The target is a chemoreceptor zinc-binding domain-containing protein from Rhodobacterales.

Target sequence: MSTPEIYQKLTDAIGAHGAWKHRLRVAVHMNDRQDLVKDAGDHHNCAFGRWLDGLSPEVRGSQEAQETIRRHAEFHSKASKVAQKIVLGQKDLALALLDAEFSEASKVLTSAVSRWKFAVSR

Starting nanobody, numbered sequentially along the chain: EVKLVESGGGLVQPGGSLRLSCAASGSLSDYLLMGWYRQTPGKQRDLVADIDIDGDTNYGDSVKGRFTISRDNTKNTVYLQMNSLKPEDTAVYYCYGILAKTGLYWGQGTQVTVSS

In silico complex, binder last:
Amino acid sequence: MSTPEIYQKLTDAIGAHGAWKHRLRVAVHMNDRQDLVKDAGDHHNCAFGRWLDGLSPEVRGSQEAQETIRRHAEFHSKASKVAQKIVLGQKDLALALLDAEFSEASKVLTSAVSRWKFAVSR
Amino acid sequence: EVKLVESGGGLVQPGGSLRLSCAASGSLSDYLLMGWYRQTPGKQRDLVADIDIDGDTNYGDSVKGRFTISRDNTKNTVYLQMNSLKPEDTAVYYCYGILAKTGLYWGQGTQVTVSS
């Protein structure tokens, strides 16, 4: 797998995951649906997750890749918890989770992906 | 087919205790969240308690300290221990569960009546 290909996938991941906070905040105020829990929580079935699962052992073995894999799973776990409160109509709890645990997981994932992008660009 | 079956409701005096059970079809490990809402006639539904797949619990303000939610994965059952019951706890108690793939499901409800 080429360095430019890895760099582009990491760039795409930042954009794809960076919009989730706004998406979840909008969903708190709309009559949202049960598919939000599926969409938010399935880290193996999002495009980035499928790409991570298909990596060769050599690429996956780097410290940057391993950290990103962990933080990506954590991101979707926290997104799922926000989505669970949304579908139950628990708006105050959903916003509290969104602004605390989810926001932290999002920042940490973005940082991990950015470190990996820097590592492969050297 | 997802199926949630509540049991353990009934009539109890103020200060008494009841234990509700919610038996889930399939494996309880497939459920991201299990919990209880209650419905009093003429009022909005209240969150009672829920417990997620990580074991984290959440309680409604009116029941904190009196009710305890737990899960037993070997019996595919979630329990609600209700202590120090008050007339205000009188309601139909609904079990609910969230599965990652198919979303939110509700049980049929069980009546709890607290009356002197």
């Amino acid at each position: 797998m080429s360095t430019p290909e890895i760099y582009q996938k990491l760039t795409d991941a930042i954009g794809a995951h960076g919009a989730w906070k706004h998406r979840l905040r909008v969903a708190v105020h709309m009559n949202d649906r049960q598919d939000l829990v599926k969409d938010a929580g399935d880290h193996h079935n999002c495009a980035f997750g499928r790409w991570l699962d298909g990596l060769s052992p050599e690429v996956r073995g780097s410290q940057e890749a391993q950290e990103t894999i962990r933080r990506h799973a954590e991101f979707h776990s926290k997104a799922s918890k926000v989505a669970q409160k949304i579908v139950l109509g628990q708006k105050d709890l959903a916003l509290a989770l969104l602004d605390a645990e989810f926001s932290e997981a999002s920042k940490v994932l973005t940082s991990a992906v950015s470190r990996w992008k820097f590592a492969v660009s050297r | 087919e997802v199926k949630l079956v509540e049991s353990g409701g009934g009539l109890v005096q103020p200060g008494g205790s009841l234990r509700l059970s919610c038996a889930a079809s399939g494996s309880l490990s497939d459920y991201l969240l299990m919990g209880w809402y209650r419905q009093t006639p003429g009022k909005q539904r209240d969150l009672v308690a829920d417990i997620d797949i990580d074991g984290d619990t959440n309680y409604g303000d009116s029941v904190k300290g009196r009710f305890t939610i737990s899960r037993d994965n070997t019996k595919n059952t979630v329990y609600l221990q209700m202590n120090s019951l008050k007339p205000e706890d009188t309601a139909v108690y609904y079990c609910y569960g969230i599965l990652a793939k198919t979303g939110l499901y509700w049980g049929q409800g069980t009546q709890v009546t607290v009356s002197s």

All structures and binding changes described here are a computational model's predictions, not experimental observations.

Problem: The starting nanobody is the first template, the design a mutation must beat. What does Y96V, in its CDR3, do?

Solution: Predicted affinity increases. Like Tyr96 before it, Val96 packs against Leu88 on a target helix. The binder's Leu33 and Tyr37 now also pack against Leu88, and its Asn58 reaches the target's Leu93. The smaller side chain may let the surfaces settle closer together. Y96V enters the template.

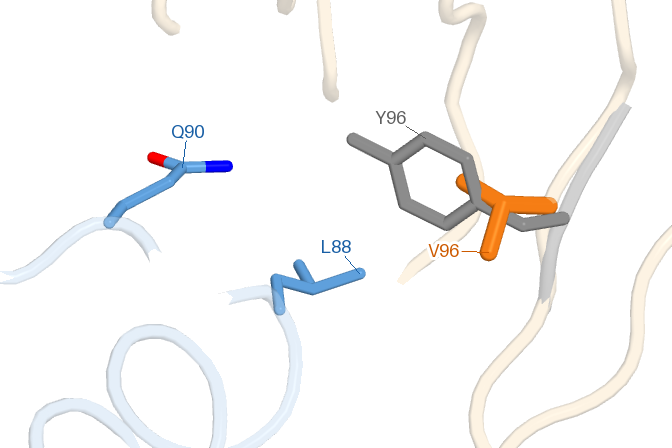
Y96V beside the target's Leu88 and Gln90, with the old side chain gray, the new one orange and target residues blue. Throughout, dashed lines are the polar contacts of just the one model drawn; the description keeps to bonds found in a majority of the models.

Problem: D54E lengthens an acidic side chain in CDR2. How does the design respond?

Solution: Predicted affinity decreases. Asp54 forms a salt bridge with the target's Lys81, whereas Glu54 only grazes that lysine. The charge is unchanged, so the extra carbon probably leaves the carboxylate poorly placed.

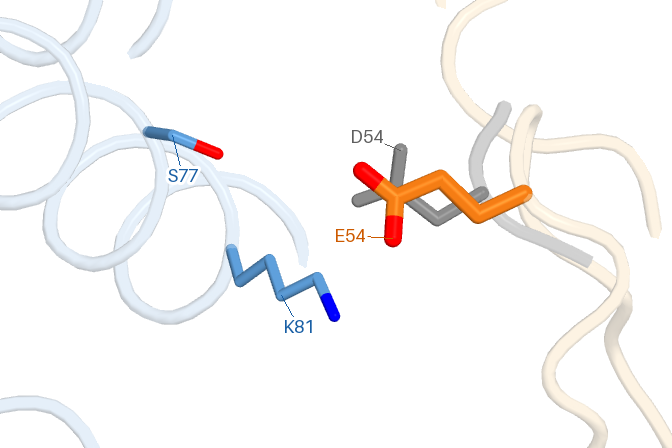
D54E with the target's Ser77 and Lys81.

Problem: What happens when I98Y puts an aromatic ring into CDR3?

Solution: There is a large decrease in predicted affinity. Ile98 nestles against the target's Val37, Gln84 and Leu88. With tyrosine, the complex cannot be modelled with confidence, so its contacts are unknown. The ring is plausibly too bulky for this spot.

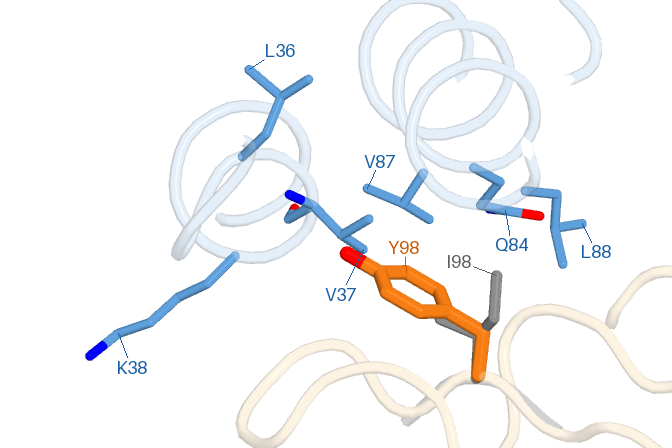
I98Y laid onto the template's pose, among the target's Val37, Gln84, Val87 and Leu88.

Problem: D54N keeps the shape of a CDR2 aspartate but removes its charge. What follows?

Solution: Predicted affinity decreases sharply, and no reliable binding arrangement emerges. A neutral amide can hydrogen bond, but it cannot reproduce the salt bridge from Asp54 to the target's Lys81, which is the likely cost.

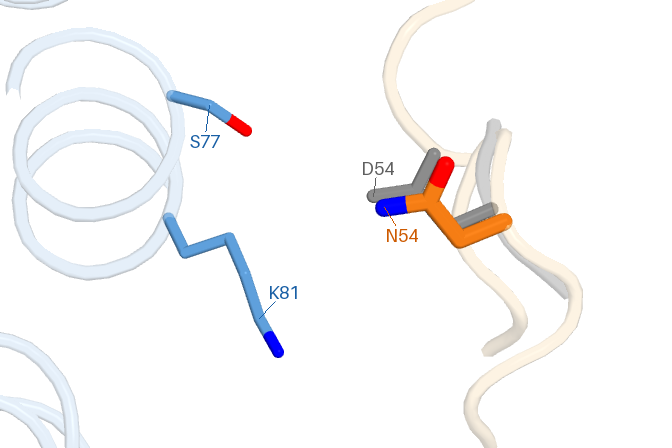
D54N near the target's Ser77 and Lys81.

Problem: How does D52L, which trades an acid for a hydrophobic side chain in CDR2, fare?

Solution: It brings a steep decrease in predicted affinity. The template's Asp52 also forms a salt bridge with the target's Lys81. Leucine gives this up, apparently without adequate compensation, and the model finds no convincing placement for the binder.

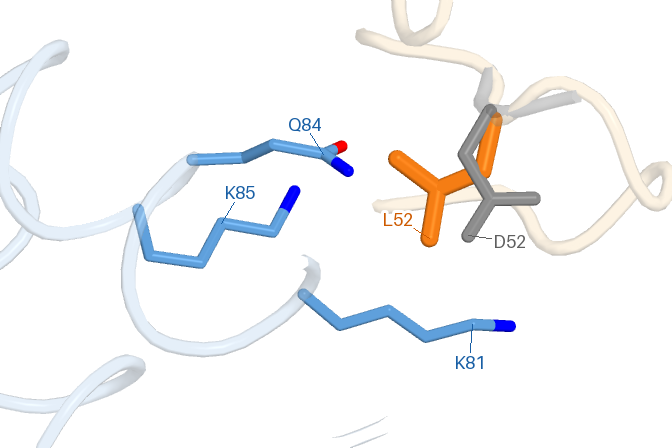
D52L overlaid on the template's pose, beside the target's Lys81, Gln84 and Lys85.

Problem: What about D52N, a polar but neutral choice at the same position?

Solution: Predicted affinity decreases, though less than with leucine. Asn52 makes only marginal contact with the target's Lys81. Here too, the salt bridge seems to be surrendered with little in return.

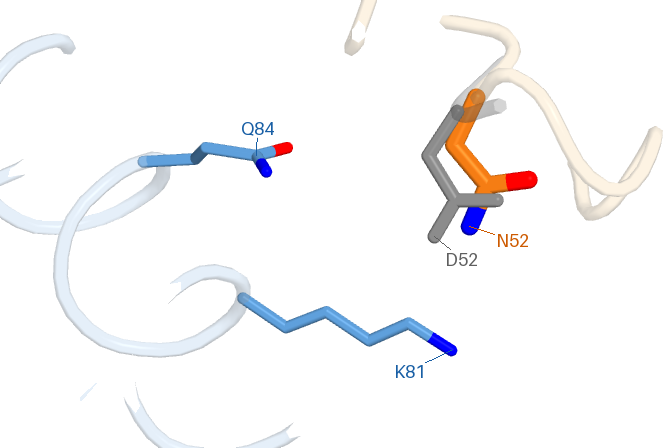
D52N with the target's Lys81 and Gln84.

Problem: D50E extends another CDR2 aspartate by one carbon. What is the effect?

Solution: Predicted affinity is essentially unchanged. Glu50 keeps both the salt bridge to the target's Lys85 and the hydrogen bond to its Gln90. Nearby, the binder's Leu32 replaces Leu33 against Gln84, while its Leu47 and Asn58 lose their packing on Gln90 and Leu93, respectively. Unlike position 54, this site accepts either acid. The template keeps Asp50.

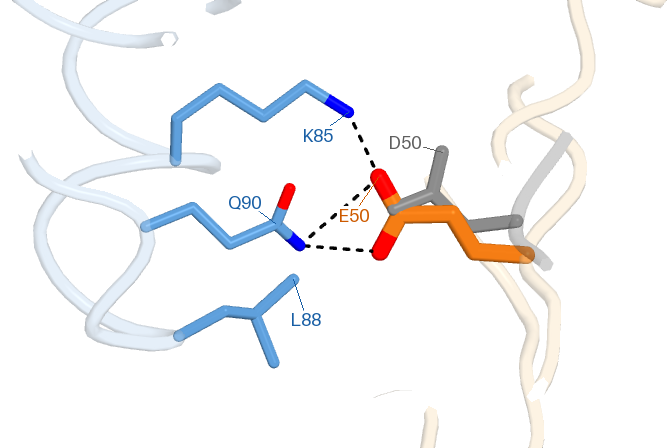
D50E with the target's Lys85, Leu88 and Gln90.

Problem: I98L moves a side-chain branch in CDR3 without changing size. What does the model make of it?

Solution: Predicted affinity decreases. Of the target residues that Ile98 packs against, Leu98 retains Gln84 but loses Val37 and Leu88. Taken with the tyrosine result, this suggests that the site selects for shape as well as hydrophobicity.

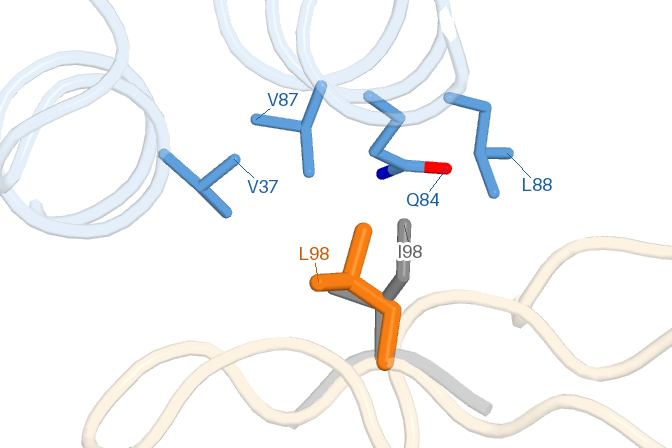
I98L among the target's Val37, Gln84, Val87 and Leu88.

Problem: V96F returns a ring to CDR3, this time without tyrosine's hydroxyl. How does it compare with the template?

Solution: The result is a decrease in predicted affinity. Phe96 still meets the target's Leu88, but the binder's Leu33 loses its packing on Gln84 and Leu88, and its Leu47 loses Gln90. Both aromatic residues trail valine here, perhaps because their bulk holds neighboring side chains off the target.

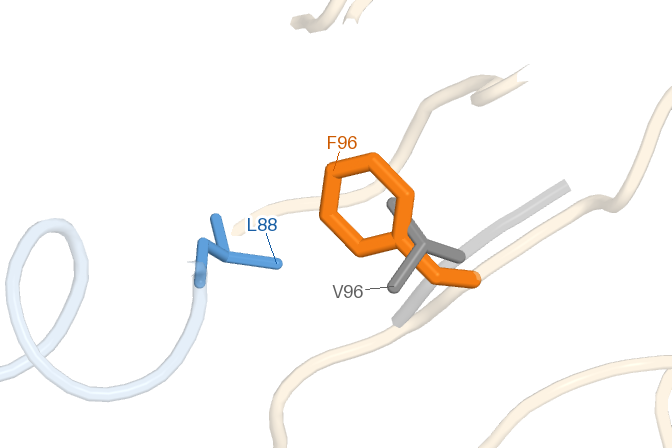
V96F beside the target's Leu88.

Problem: Where does D54S, which gives CDR2 a small hydroxyl side chain, leave the design?

Solution: Predicted affinity decreases greatly, and the binder's position becomes uncertain. Serine, like asparagine, has no charge to offer the target's Lys81. The variants at position 54 together suggest that charge matters most, with aspartate's reach preferred.

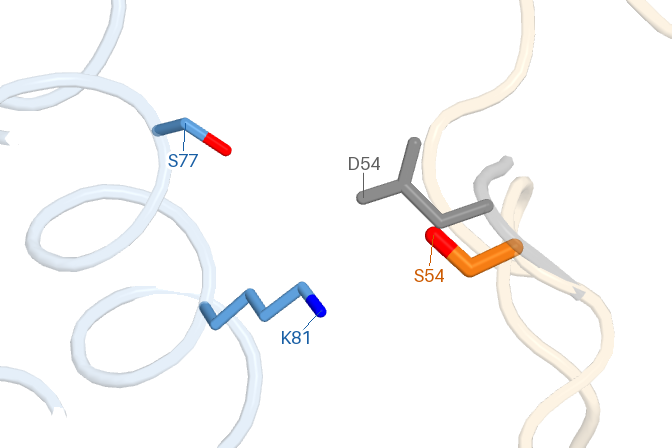
D54S near the target's Ser77 and Lys81.

Problem: L33V shortens a hydrophobic residue in CDR1. What comes of it?

Solution: A large decrease in predicted affinity follows. Leu33 lies against the target's Gln84 and Leu88, and valine may be too short to do the same. That remains a guess, since the variant yields no trustworthy complex.

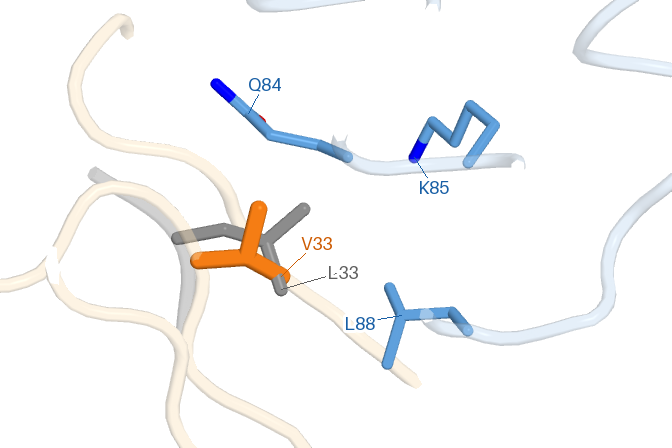
L33V with the target's Gln84, Lys85 and Leu88.

Problem: Next door in CDR1, what does L32H do?

Solution: Predicted affinity decreases steeply, with no dependable model of the bound state. Leu32 only brushes the target's Val37, Ser80 and Gln84, so its contacts hardly explain such a loss. A rigid ring may fit poorly here or disturb the loop.

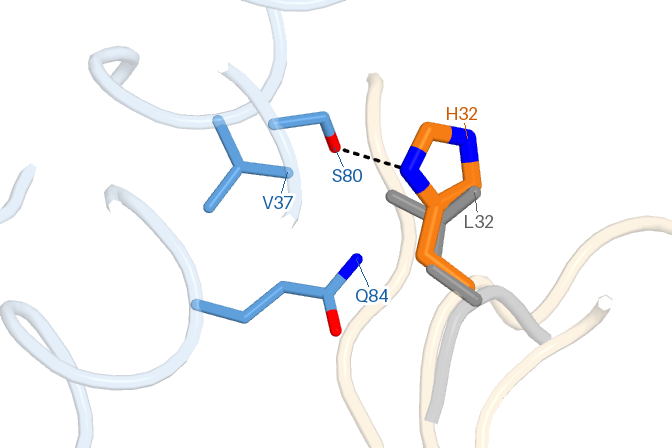
L32H near the target's Val37, Ser80 and Gln84.

Problem: K101E reverses a charge in CDR3. Which way does the prediction go?

Solution: Predicted affinity holds about level. Lys101 scarcely reaches the target's Lys38, while Glu101 packs against it and forms a salt bridge. An exposed ion pair may gain little over contact with water. The template keeps Lys101.

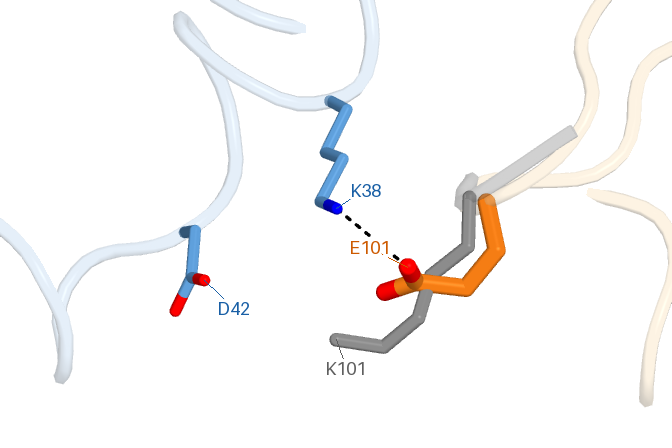
K101E with the target's Lys38 and Asp42.

Problem: How does the nanobody take L32F, a larger hydrophobic residue in CDR1?

Solution: Predicted affinity shows a large decrease. Phe32 packs against the target's Val37 and Gln84, which leucine only skims, but the binder's Leu47 loses contact with Gln90. These changes do not account for the size of the loss. As with histidine, a ring seems unwelcome.

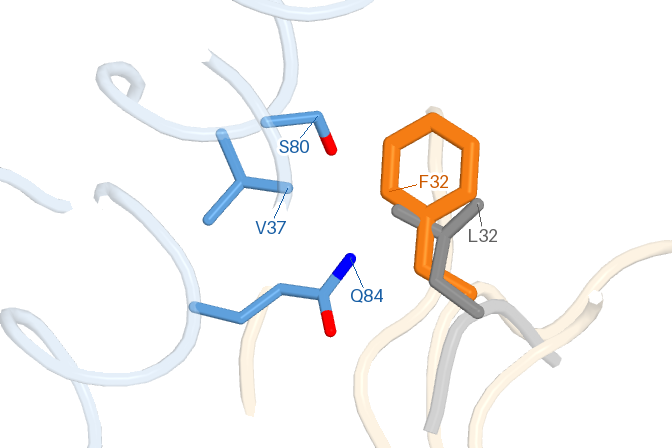
L32F near the target's Val37, Ser80 and Gln84.

Problem: N58D adds a negative charge to CDR2 with little change of shape. What results?

Solution: Predicted affinity increases. Asn58 hydrogen bonds to the target's Gln90 and packs against Leu93. Asp58 keeps that packing and exchanges the hydrogen bond for a salt bridge to Lys85, which also pairs with the binder's Asp50. The charged interaction is probably the more valuable one. N58D joins Y96V in the template.

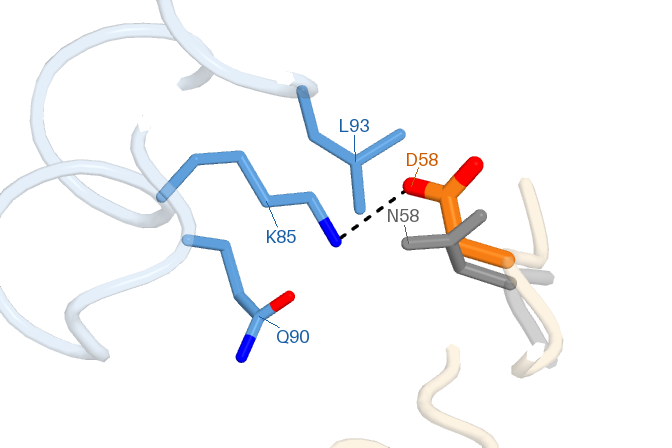
N58D with the target's Lys85, Gln90 and Leu93.

Problem: G103S adds a small side chain in CDR3. What does this round show?

Solution: Predicted affinity decreases. Neither Gly103 nor Ser103 touches the target consistently, so contacts offer no explanation. Glycine may permit a backbone shape that the loop needs.

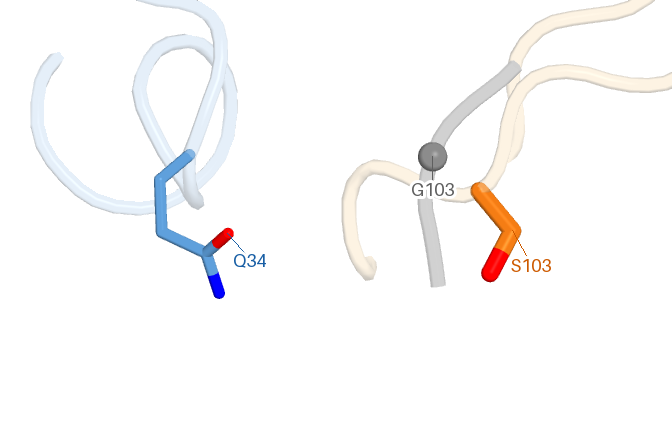
G103S with the target's Gln34.

Problem: What happens when D52F places an aromatic ring in CDR2?

Solution: Predicted affinity increases. Phe52 gives up the salt bridge to the target's Lys81 but packs across Lys81, Gln84 and Lys85, whose side chains all have hydrocarbon stems. The binder's Leu32 gains packing on Gln84, although its Asp56 now lies near the like-charged Glu101 of the target. A broad ring may repay the lost bridge where leucine and asparagine cannot. Those were tried before N58D, however, so the added acid could also play a part. D52F enters the template.

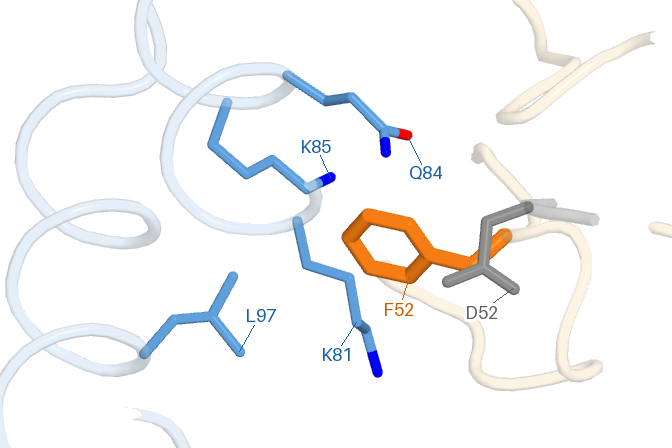
D52F with the target's Lys81, Gln84, Lys85 and Leu97.

The best design overall carries D52F+N58D+Y96V. Its predicted affinity is far higher than that of the starting nanobody, and its interface is modelled with confidence.

Final sequence: EVKLVESGGGLVQPGGSLRLSCAASGSLSDYLLMGWYRQTPGKQRDLVADIFIDGDTDYGDSVKGRFTISRDNTKNTVYLQMNSLKPEDTAVYYCVGILAKTGLYWGQGTQVTVSS

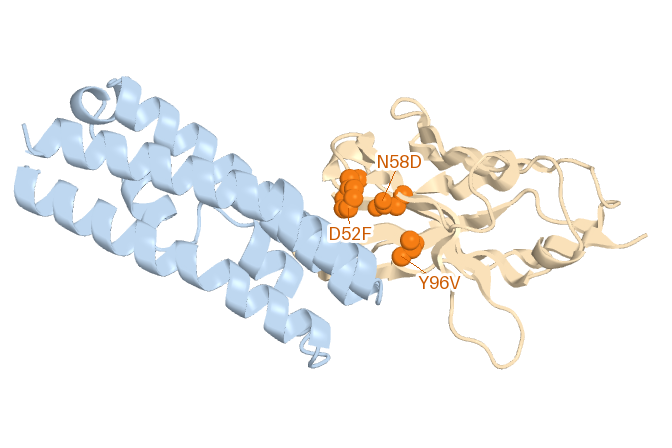
The whole final complex, with the target pale blue, the binder pale orange and the mutated side chains as orange spheres.

The predictions favor a binder that covers the target's Leu88 with well-fitted hydrophobic side chains: Leu33, Val96 and Ile98, supported by Tyr37, Leu104 and Trp106. They also favor acids facing the target's lysines, with Asp54 and Asp56 at Lys81, and Asp58 and either acid at position 50 at Lys85. Binder position 52 does best with phenylalanine lying across these lysines and Gln84, while Leu32 and Gly103 are best retained.

The models disfavor rings at binder positions 32, 96 and 98, valine at 33, leucine at 98, leucine or asparagine at 52, and a longer or neutral side chain at 54. A new contact is not enough by itself, as the salt bridge to the target's Lys38 shows. The predicted gains come from improving fit and charge pairing along the target's stretch from Lys81 to Leu88.